Researcher: The target is a bacterial DUF2442 domain-containing protein: MNPYVKAASALPDHRLLLTFENGDERIFDVTPYLERGVFVRLKNPSLFKLVKVVAGSVEWPGEIDLSYDTLYLGSQAAQHPHAA

The starting design is a nanobody: QVQLVESGGGSVQAGGSLRLSCAASGVTSKNVIMGWFRQAPGKQREFVAAILERIGFTYYADSVKGRFTITRDNAKNTMYLQMDSLKPEDTAVYYCNAHLLRPQHRNYDYWGQGTQVTVSS

Co-folded model of the target and the binder:
Amino acid sequence: MNPYVKAASALPDHRLLLTFENGDERIFDVTPYLERGVFVRLKNPSLFKLVKVVAGSVEWPGEIDLSYDTLYLGSQAAQHPHAA
Amino acid sequence: QVQLVESGGGSVQAGGSLRLSCAASGVTSKNVIMGWFRQAPGKQREFVAAILERIGFTYYADSVKGRFTITRDNAKNTMYLQMDSLKPEDTAVYYCNAHLLRPQHRNYDYWGQGTQVTVSS
């Protein structure tokens, strides 16, 4: 089972810095979604920055959301726990 | 207080290179994204490149990927943007940005004054 999102921050150029409940920090690129349905609205940086964590996933105003599974599987490790 | 001072702008022929510098002072948190934005006349400001200070993760706008490189010199508290294979479309005022991530507050942006880059054909 993939971890739930604990915290999310909007970064420049439609990236999210995500902290998961297992302690992982990961970077998710929302850009591939920006041509799909309601996600088109997130091209507006003022809307994108309003991301919040709801029930372990993320949401934006206007019923735009991404599940914790999507976020975990599609993100890159931001902090490398086994690197010294 | 945070201060960002850009340098290195100028004029260059297409295909040429420039290196921009951003000297940062007053940034006391590693929970910050340092970056570059640019604005051409009559256009909105657009993202160019960023580095997450805490971990050194870098990323770029698609339009500059493979041509521009963002780097950081920790000893000098200076961020660089190496711009190679410049095109007339890269002509803009380039701004250094510090985007502070704040757990208990809204995120906050600091901006430099900008430096002009002009690429002639």
């Amino acid at each position: 089972m993939n971890p739930y999102v604990k915290a999310a921050s909007a970064l420049p150029d439609h990236r999210l810095l995500l902290t998961f409940e297992n302690g992982d920090e990961r970077i998710f690129d929302v850009t591939p979604y920006l041509e799909r349905g309601v996600f088109v609205r997130l091209k507006n940086p003022s809307l994108f920055k309003l991301v919040k964590v709801v029930a372990g996933s993320v949401e934006w105003p206007g019923e735009i959301d991404l599940s914790y599974d999507t976020l975990y599987l599609g993100s890159q490790a931001a902090q490398h726990p086994h690197a010294a | 207080q945070v201060q960002l001072v850009e340098s290195g702008g100028g004029s260059v022929q297409a295909g040429g290179s420039l290196r921009l510098s951003c000297a940062a002072s007053g940034v006391t948190s590693k929970n910050v994204i340092m970056g570059w934005f640019r604005q051409a006349p009559g256009k909105q400001r657009e993202f160019v490149a960023a580095i997450l200070e805490r971990i050194g993760f870098t990323y770029y706008a698609d339009s500059v990927k493979g041509r521009f490189t963002i780097t950081r010199d920790n000893a000098k508290n200076t961020m660089y943007l190496q711009m190679d294979s410049l095109k007339p479309e890269d002509t803009a005022v380039y701004y250094c940005n510090a985007h502070l991530l704040r757990p208990q507050h809204r995120n906050y942006d600091y901006w430099g004054q900008g430096t002009q880059v002009t690429v002639s054909s």

How does it sit on the target?

Modeller: Every statement here about structure or binding comes from computation, not experiment. Residues are numbered sequentially along each chain, not by an antibody scheme.

The nanobody covers several target strands and nearby loops. Its Ile33 in CDR1, Leu52 in CDR2 and Leu101 in CDR3 gather around target Leu11, while Ile33 and framework residues Phe37 and Phe47 meet target Pro12. CDR2 also contacts the target through Arg54, Ile55, Phe57 and Tyr59. This design is the initial template, meaning the best so far, on which substitutions are made.

Researcher: Binder Tyr59 hydrogen-bonds to the backbone of target Pro12 and rests against that proline and Arg15. What does tyrosine 59 to leucine do?

Modeller: It is predicted to weaken binding. No reliable pose emerges, but leucine has no hydroxyl, so losing the hydrogen bond is a plausible cause.

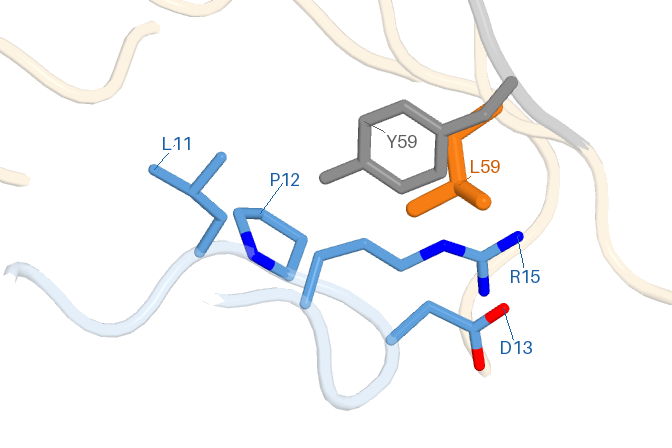
Tyrosine 59 to leucine, overlaid on the template's pose, with the old side chain gray, the new one orange and target residues, including Pro12 and Arg15, blue. The close-ups each come from a single predicted structure, whose polar contacts are dashed; the description keeps to bonds found in a majority of the models.

Researcher: What about arginine 54 to histidine, isoleucine 55 to glutamate and leucine 101 to serine? Arg54 forms a salt bridge with target Glu25, Ile55 meets target Ala78 and Gln79, and Leu101 meets target Leu11.

Modeller: Predicted affinity falls sharply, and the binder's placement is uncertain. Removing a positive charge and adding a negative one near target Glu25 may hurt, though the three effects can't be separated.

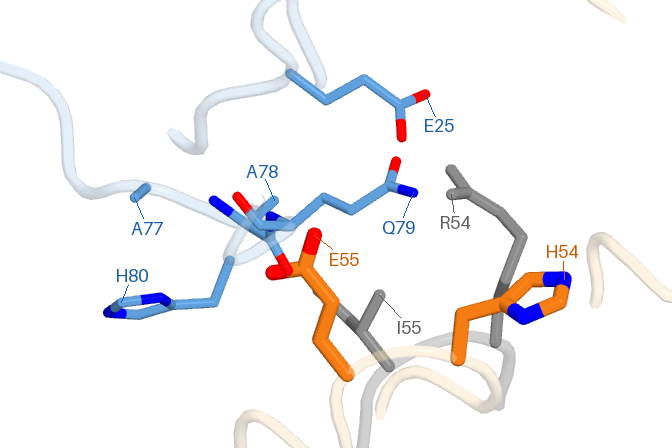
Isoleucine 55 to glutamate and arginine 54 to histidine, overlaid on the template's pose near target Glu25 and Ala78.

Researcher: Take isoleucine 55 to leucine, phenylalanine 57 to tyrosine and tyrosine 59 to phenylalanine. The old residues touch, respectively, the target's Ala78 and Gln79, Ile27 and Gln76, and Pro12 and Arg15.

Modeller: Computed binding goes down, with no dependable pose. Even conservative substitutions change shape and hydrogen bonding, and the missing Tyr59 hydroxyl is one possible contributor.

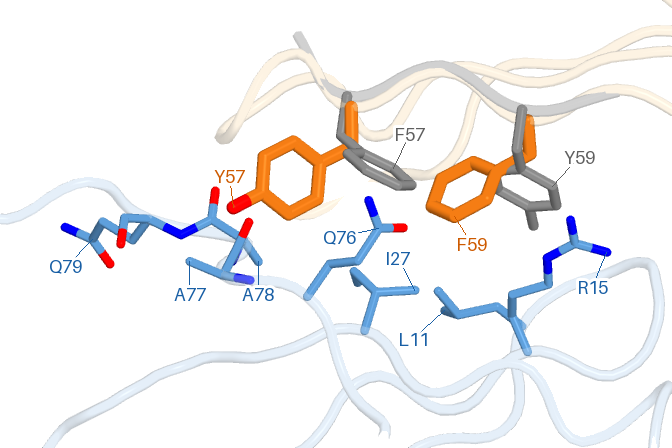
Tyrosine 59 to phenylalanine and phenylalanine 57 to tyrosine, overlaid on the template's pose near target Arg15 and Ile27.

Researcher: And isoleucine 33 to serine, arginine 54 to glutamine and asparagine 107 to leucine? Ile33 lies against target Leu11 and Pro12, Arg54 pairs with target Glu25, and Asn107 in CDR3 grazes target Ala10.

Modeller: The combination is predicted to diminish binding. Its contacts are unclear, but neutral glutamine cannot keep the salt bridge, which may be part of the cost.

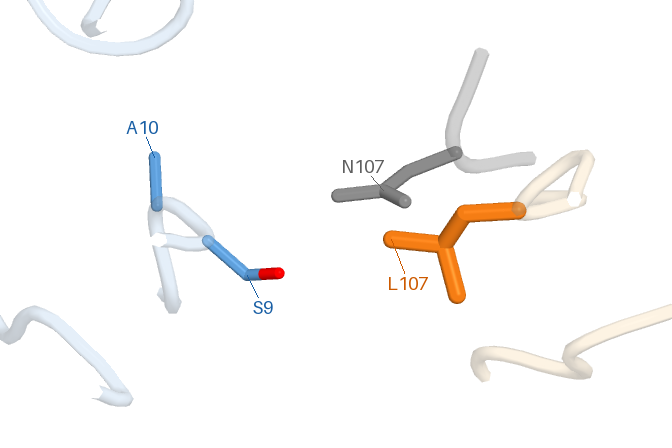
Asparagine 107 to leucine, overlaid on the template's pose near target Ser9 and Ala10.

Researcher: Binder Leu52 sits against target Leu11. How does leucine 52 to valine fare?

Modeller: Predicted affinity rises greatly, and this design becomes the template. Val52 only brushes target Leu11, Leu17 and Ile27, but its neighbours gain: Ile55 now meets target Glu25 and Ile27, and Phe57 reaches target Gln79. The shorter side chain probably lets CDR2 settle closer to the strands.

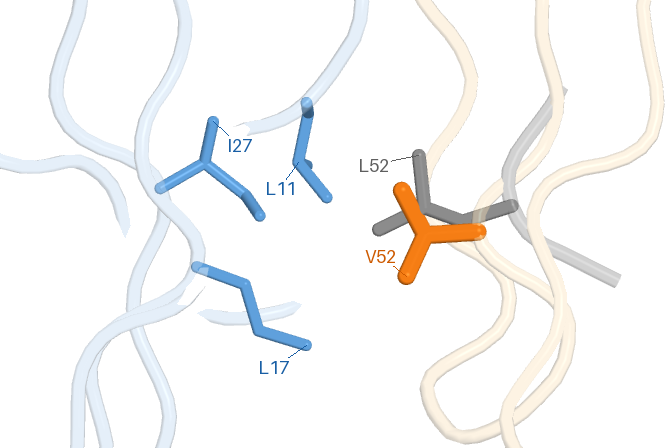
Leucine 52 to valine beside target Leu11, Leu17 and Ile27.

Researcher: With Val52 in place, consider isoleucine 33 to leucine, phenylalanine 57 to leucine and tyrosine 59 to arginine. Ile33 covers target Leu11 and Pro12, Phe57 covers target Ile27, Gln76 and Gln79, and Tyr59 bonds to the target backbone.

Modeller: The modelled interface deteriorates badly, leaving no trustworthy pose. Among several possible causes, Arg59 would bring a positive charge close to target Arg15.

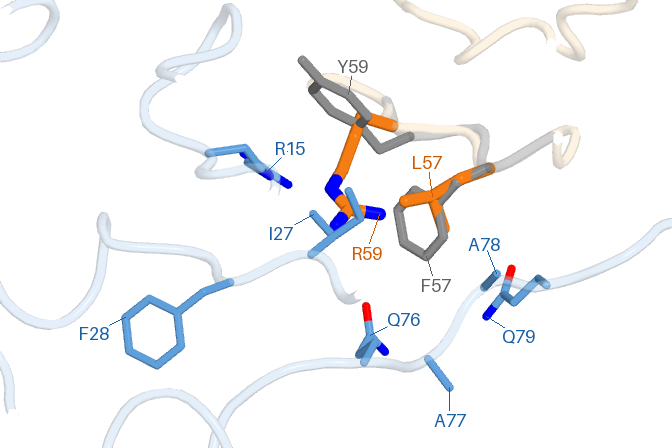
Tyrosine 59 to arginine and phenylalanine 57 to leucine, overlaid on the template's pose near target Arg15 and Ile27.

Researcher: What does tyrosine 59 to glutamate do alone, where the ring lies against target Pro12 and Arg15?

Modeller: Computed binding goes down steeply, and the pose is unresolved. Glutamate could in principle pair with target Arg15, but charge apparently can't replace the ring's packing and the hydroxyl's hydrogen bond.

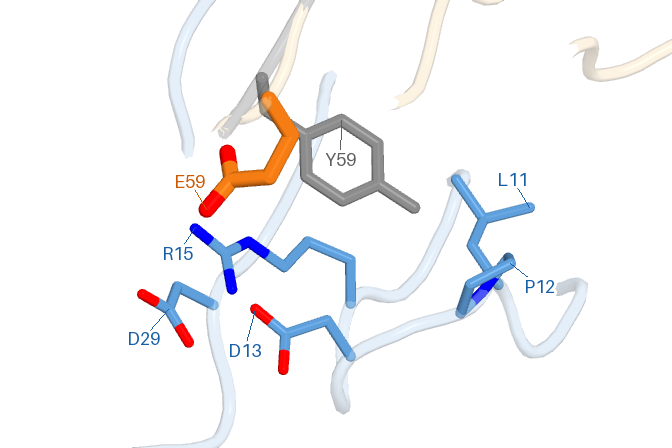
Tyrosine 59 to glutamate, overlaid on the template's pose near target Pro12, Asp13 and Arg15.

Researcher: In the template, Leu101 contacts target Ser9 and Leu11. What about leucine 101 to proline?

Modeller: Predicted affinity falls. Pro101 just skims target Ser9 and loses target Leu11, probably because its compact ring lacks leucine's reach.

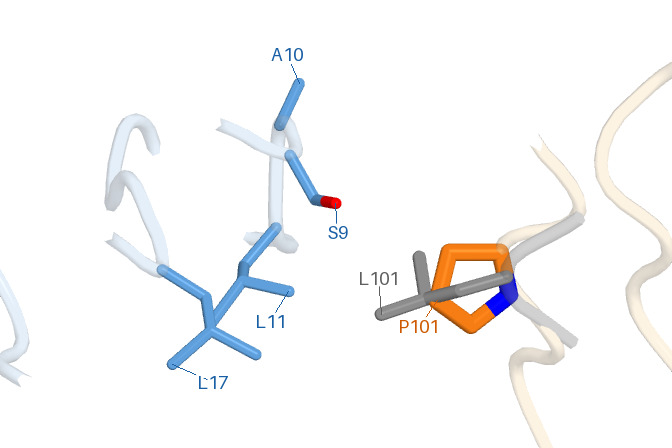
Leucine 101 to proline beside target Ser9 and Leu11.

Researcher: How about isoleucine 33 to methionine, glycine 56 to glutamate and tyrosine 59 to valine? Ile33 and Tyr59 both touch target Pro12, while Gly56 in CDR2 makes no lasting contact.

Modeller: Together they are predicted to weaken binding greatly, and the binder can't be placed reliably. Valine cannot supply tyrosine's hydrogen bond, though the other substitutions may also matter.

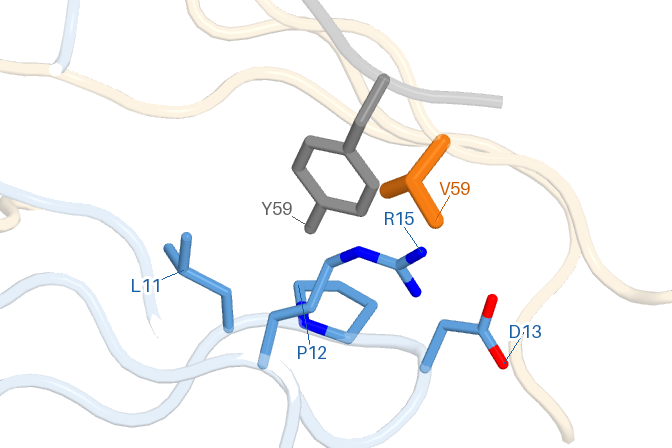
Tyrosine 59 to valine beside target Pro12 and Arg15.

Researcher: Another design combines valine 52 to leucine, phenylalanine 57 to tyrosine and tyrosine 59 to glycine. Val52 lightly touches the target strands, Phe57 lies on target Ile27, Gln76 and Gln79, and Tyr59 on target Pro12 and Arg15.

Modeller: The modelled interface deteriorates severely, and the pose shifts. Tyr57 moves onto target Leu11, Pro12, Asp13 and Arg15, hydrogen-bonding to the aspartate, while Gly59 hardly reaches the target. Other contacts form too, but binder Phe37, Ile55 and Leu101 lose target Pro12, Glu25 and Leu11, respectively. Tyr57 seems to fill the space Tyr59 vacates, at the expense of the wider fit.

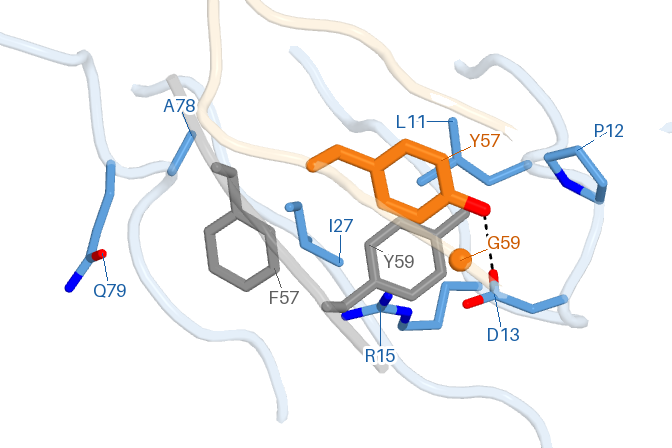
Phenylalanine 57 to tyrosine and tyrosine 59 to glycine with target Pro12, Asp13, Arg15 and Ile27.

Researcher: What follows from valine 52 to tyrosine, isoleucine 55 to aspartate and glycine 56 to tyrosine? Val52 brushes target Leu11, Leu17 and Ile27, Ile55 meets target Glu25, Ile27 and Ala78, and Gly56 has no regular partner.

Modeller: Predicted affinity falls a long way, with no clear pose. Tyr52 may crowd the strands, and Asp55 may repel target Glu25.

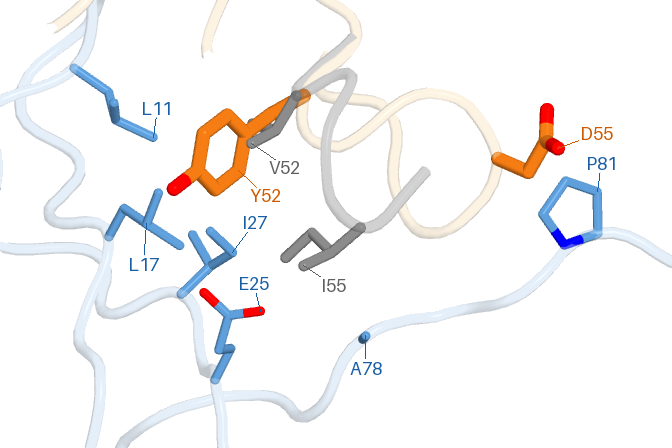
Isoleucine 55 to aspartate and valine 52 to tyrosine, overlaid on the template's pose near target Leu17, Glu25 and Ile27.

Researcher: And tyrosine 59 to glutamine, at the hydrogen bond to target Pro12?

Modeller: It is predicted to diminish binding sharply. The new contacts are uncertain. Glutamine can donate a hydrogen bond, so tyrosine's reach and flat ring probably matter as well.

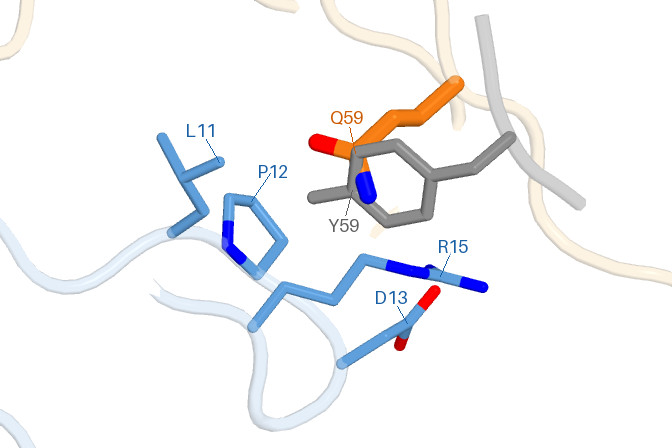
Tyrosine 59 to glutamine beside target Pro12 and Arg15.

Researcher: Consider isoleucine 33 to serine, phenylalanine 57 to tyrosine and tyrosine 59 to threonine. Between them, the old residues cover target Leu11, Pro12, Arg15, Ile27, Gln76 and Gln79.

Modeller: Computed binding goes down heavily, without a settled pose. Threonine is probably too short to stand in for Tyr59, but this design doesn't isolate that effect.

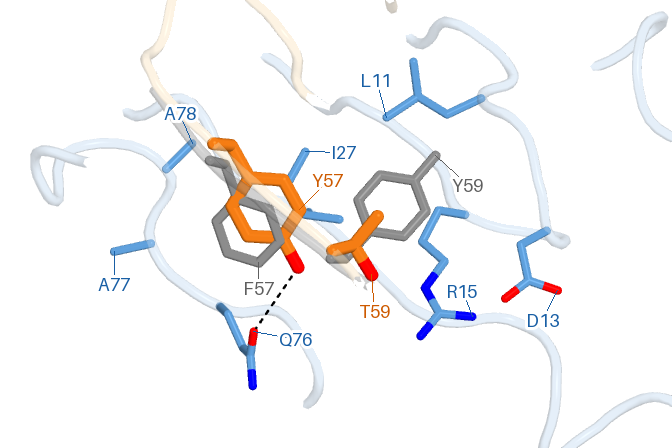
Phenylalanine 57 to tyrosine and tyrosine 59 to threonine near target Arg15, Ile27 and Gln76.

Researcher: Binder Ile55 rests on target Glu25, Ile27 and Ala78. What does isoleucine 55 to asparagine do?

Modeller: Predicted affinity falls steeply. There is no reliable pose to inspect, but a polar amide likely makes a poor partner for target Ile27 and Ala78.

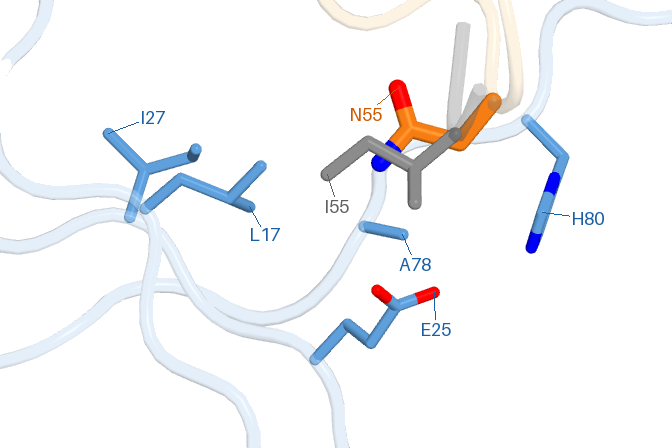
Isoleucine 55 to asparagine, overlaid on the template's pose near target Glu25, Ile27 and Ala78.

Researcher: And phenylalanine 57 to isoleucine, where the ring spans target Ile27, Gln76 and Gln79?

Modeller: That is predicted to weaken binding greatly, and the placement is doubtful. Both residues are hydrophobic, which suggests the broad aromatic shape is what suits this surface.

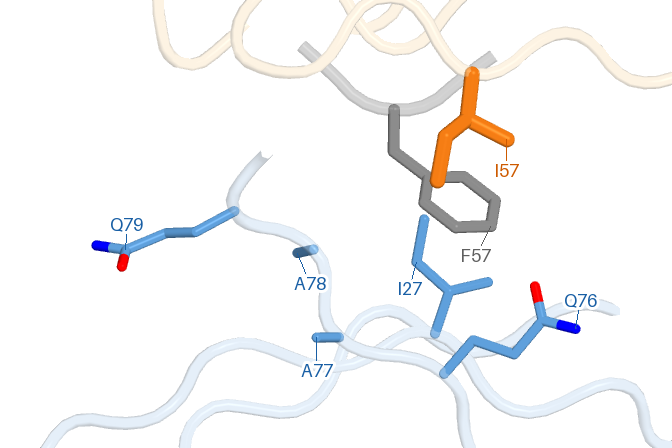
Phenylalanine 57 to isoleucine beside target Ile27, Gln76 and Gln79.

Researcher: What about glycine 56 to asparagine, phenylalanine 57 to tyrosine and tyrosine 59 to arginine? Gly56 has no stable contact, while the two rings cover the target's Ile27 and Pro12 patches.

Modeller: The modelled interface deteriorates sharply, with no convincing pose. Losing Tyr59 could be enough, so this says little about the other two substitutions.

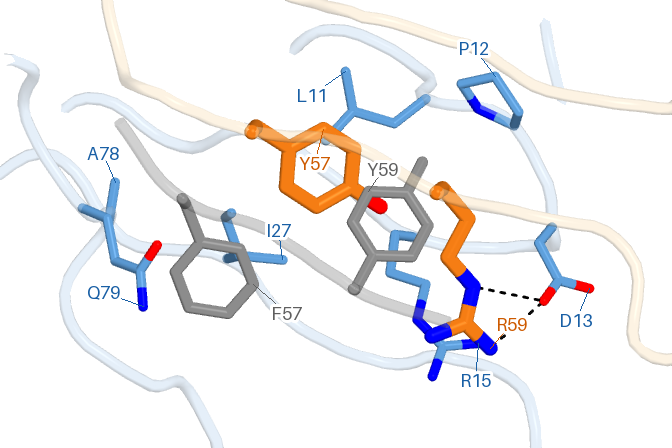
Phenylalanine 57 to tyrosine and tyrosine 59 to arginine near target Pro12, Arg15 and Ile27.

Researcher: Take isoleucine 33 to alanine, arginine 102 to valine and tyrosine 108 to glutamate. Ile33 sits on target Leu11 and Pro12, and the two CDR3 residues make no persistent contact.

Modeller: This design is predicted to boost binding and becomes the template. Ala33 only grazes target Leu11 and Pro12, and Val102 and Glu108 still lack stable contacts. However, binder Val52 now presses on target Leu11, and binder His99 hydrogen-bonds to the backbone of target Ala10. The smaller Ala33 may allow a closer approach, but no substitution can take the credit alone, and earlier combinations containing the small Ser33 fare worse than their templates.

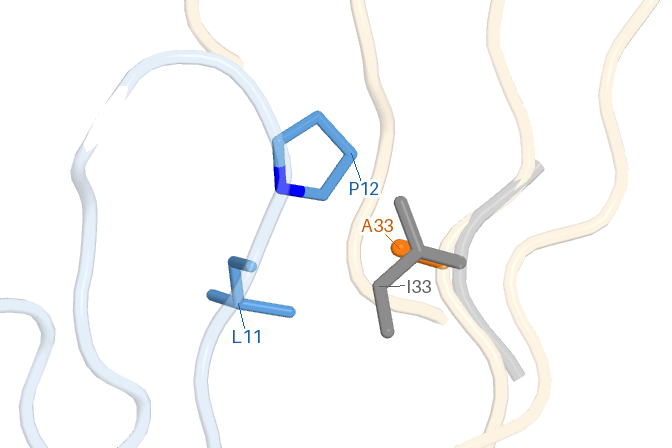
Isoleucine 33 to alanine beside target Leu11 and Pro12.

Researcher: From there, what about alanine 33 to valine, arginine 54 to proline and leucine 101 to histidine? Ala33 skims target Leu11 and Pro12, Arg54 pairs with target Glu25, and Leu101 meets target Ser9 and Leu11.

Modeller: Computed binding goes down sharply. Val33 contacts target Leu11, and His101 hydrogen-bonds to target Ser9 and meets target Leu17. But the pose shifts, Pro54 only brushes target Glu25 and His80, and binder Phe37 leaves target Pro12. The lost salt bridge and framework contact probably outweigh the gains.

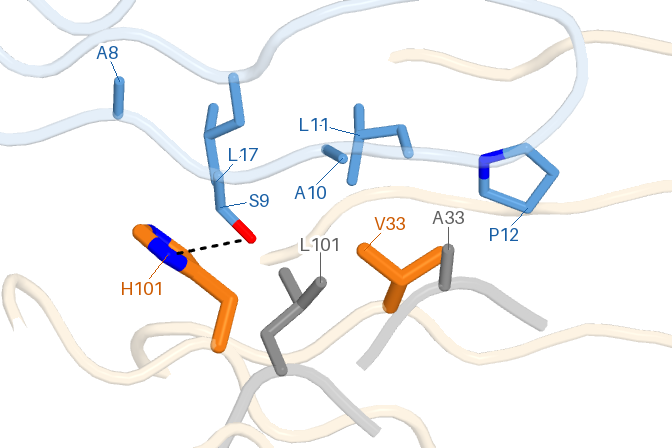
Leucine 101 to histidine and alanine 33 to valine near target Ser9, Leu11 and Leu17.

Researcher: Binder Val32 in CDR1 has no consistent target contact. What does valine 32 to isoleucine do?

Modeller: Predicted affinity falls. Ile32 makes no consistent contact either, and binder Ile55 gains one with target Ala78, so the contacts don't explain the result.

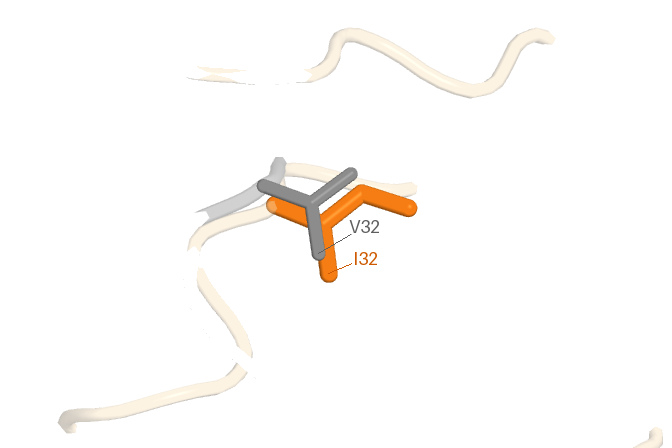
Valine 32 to isoleucine, with no target residue close enough to be drawn.

Researcher: Which design is best overall?

Modeller: The one carrying leucine 52 to valine, isoleucine 33 to alanine, arginine 102 to valine and tyrosine 108 to glutamate. Its predicted binding is far stronger than the starting design's, and its interface is modelled with confidence.

Its sequence is: QVQLVESGGGSVQAGGSLRLSCAASGVTSKNVAMGWFRQAPGKQREFVAAIVERIGFTYYADSVKGRFTITRDNAKNTMYLQMDSLKPEDTAVYYCNAHLLVPQHRNEDYWGQGTQVTVSS

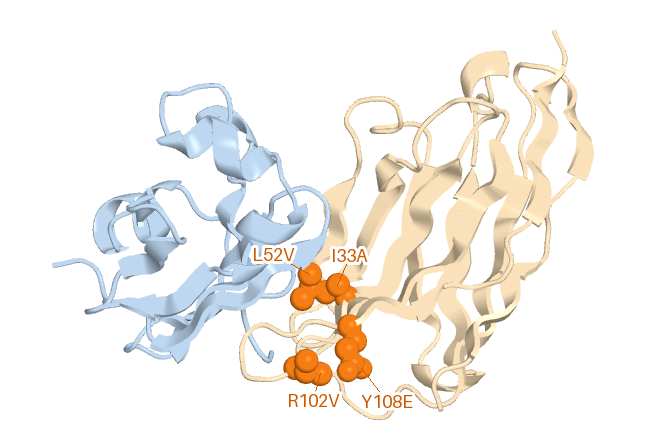
The final complex, with the target pale blue, the binder pale orange and side chains that differ from the start as orange spheres.

Researcher: What does this target want from a binder?

Modeller: The predictions favor a CDR2 with tyrosine at 59, hydrogen-bonding to the backbone of target Pro12 and lying against target Arg15. They also favor phenylalanine at 57 and hydrophobic isoleucine at 55 over target Ile27. Every single substitution tried at those three positions lowers predicted affinity. Arginine at 54, paired with target Glu25, looks useful too, though it is only ever replaced in combinations.

Around target Leu11, the predictions prefer compact valine at binder position 52 and leucine at 101, with alanine at 33 supported only alongside Val102 and Glu108. Binder Phe37, Phe47 and His99 surround target Pro12, and His99 and the Thr58 backbone add hydrogen bonds, though none of these is varied.

The predictions argue against removing the aromatic rings at 57 and 59, putting polar or acidic residues at 55, adding bulk at 52, or placing proline at 101.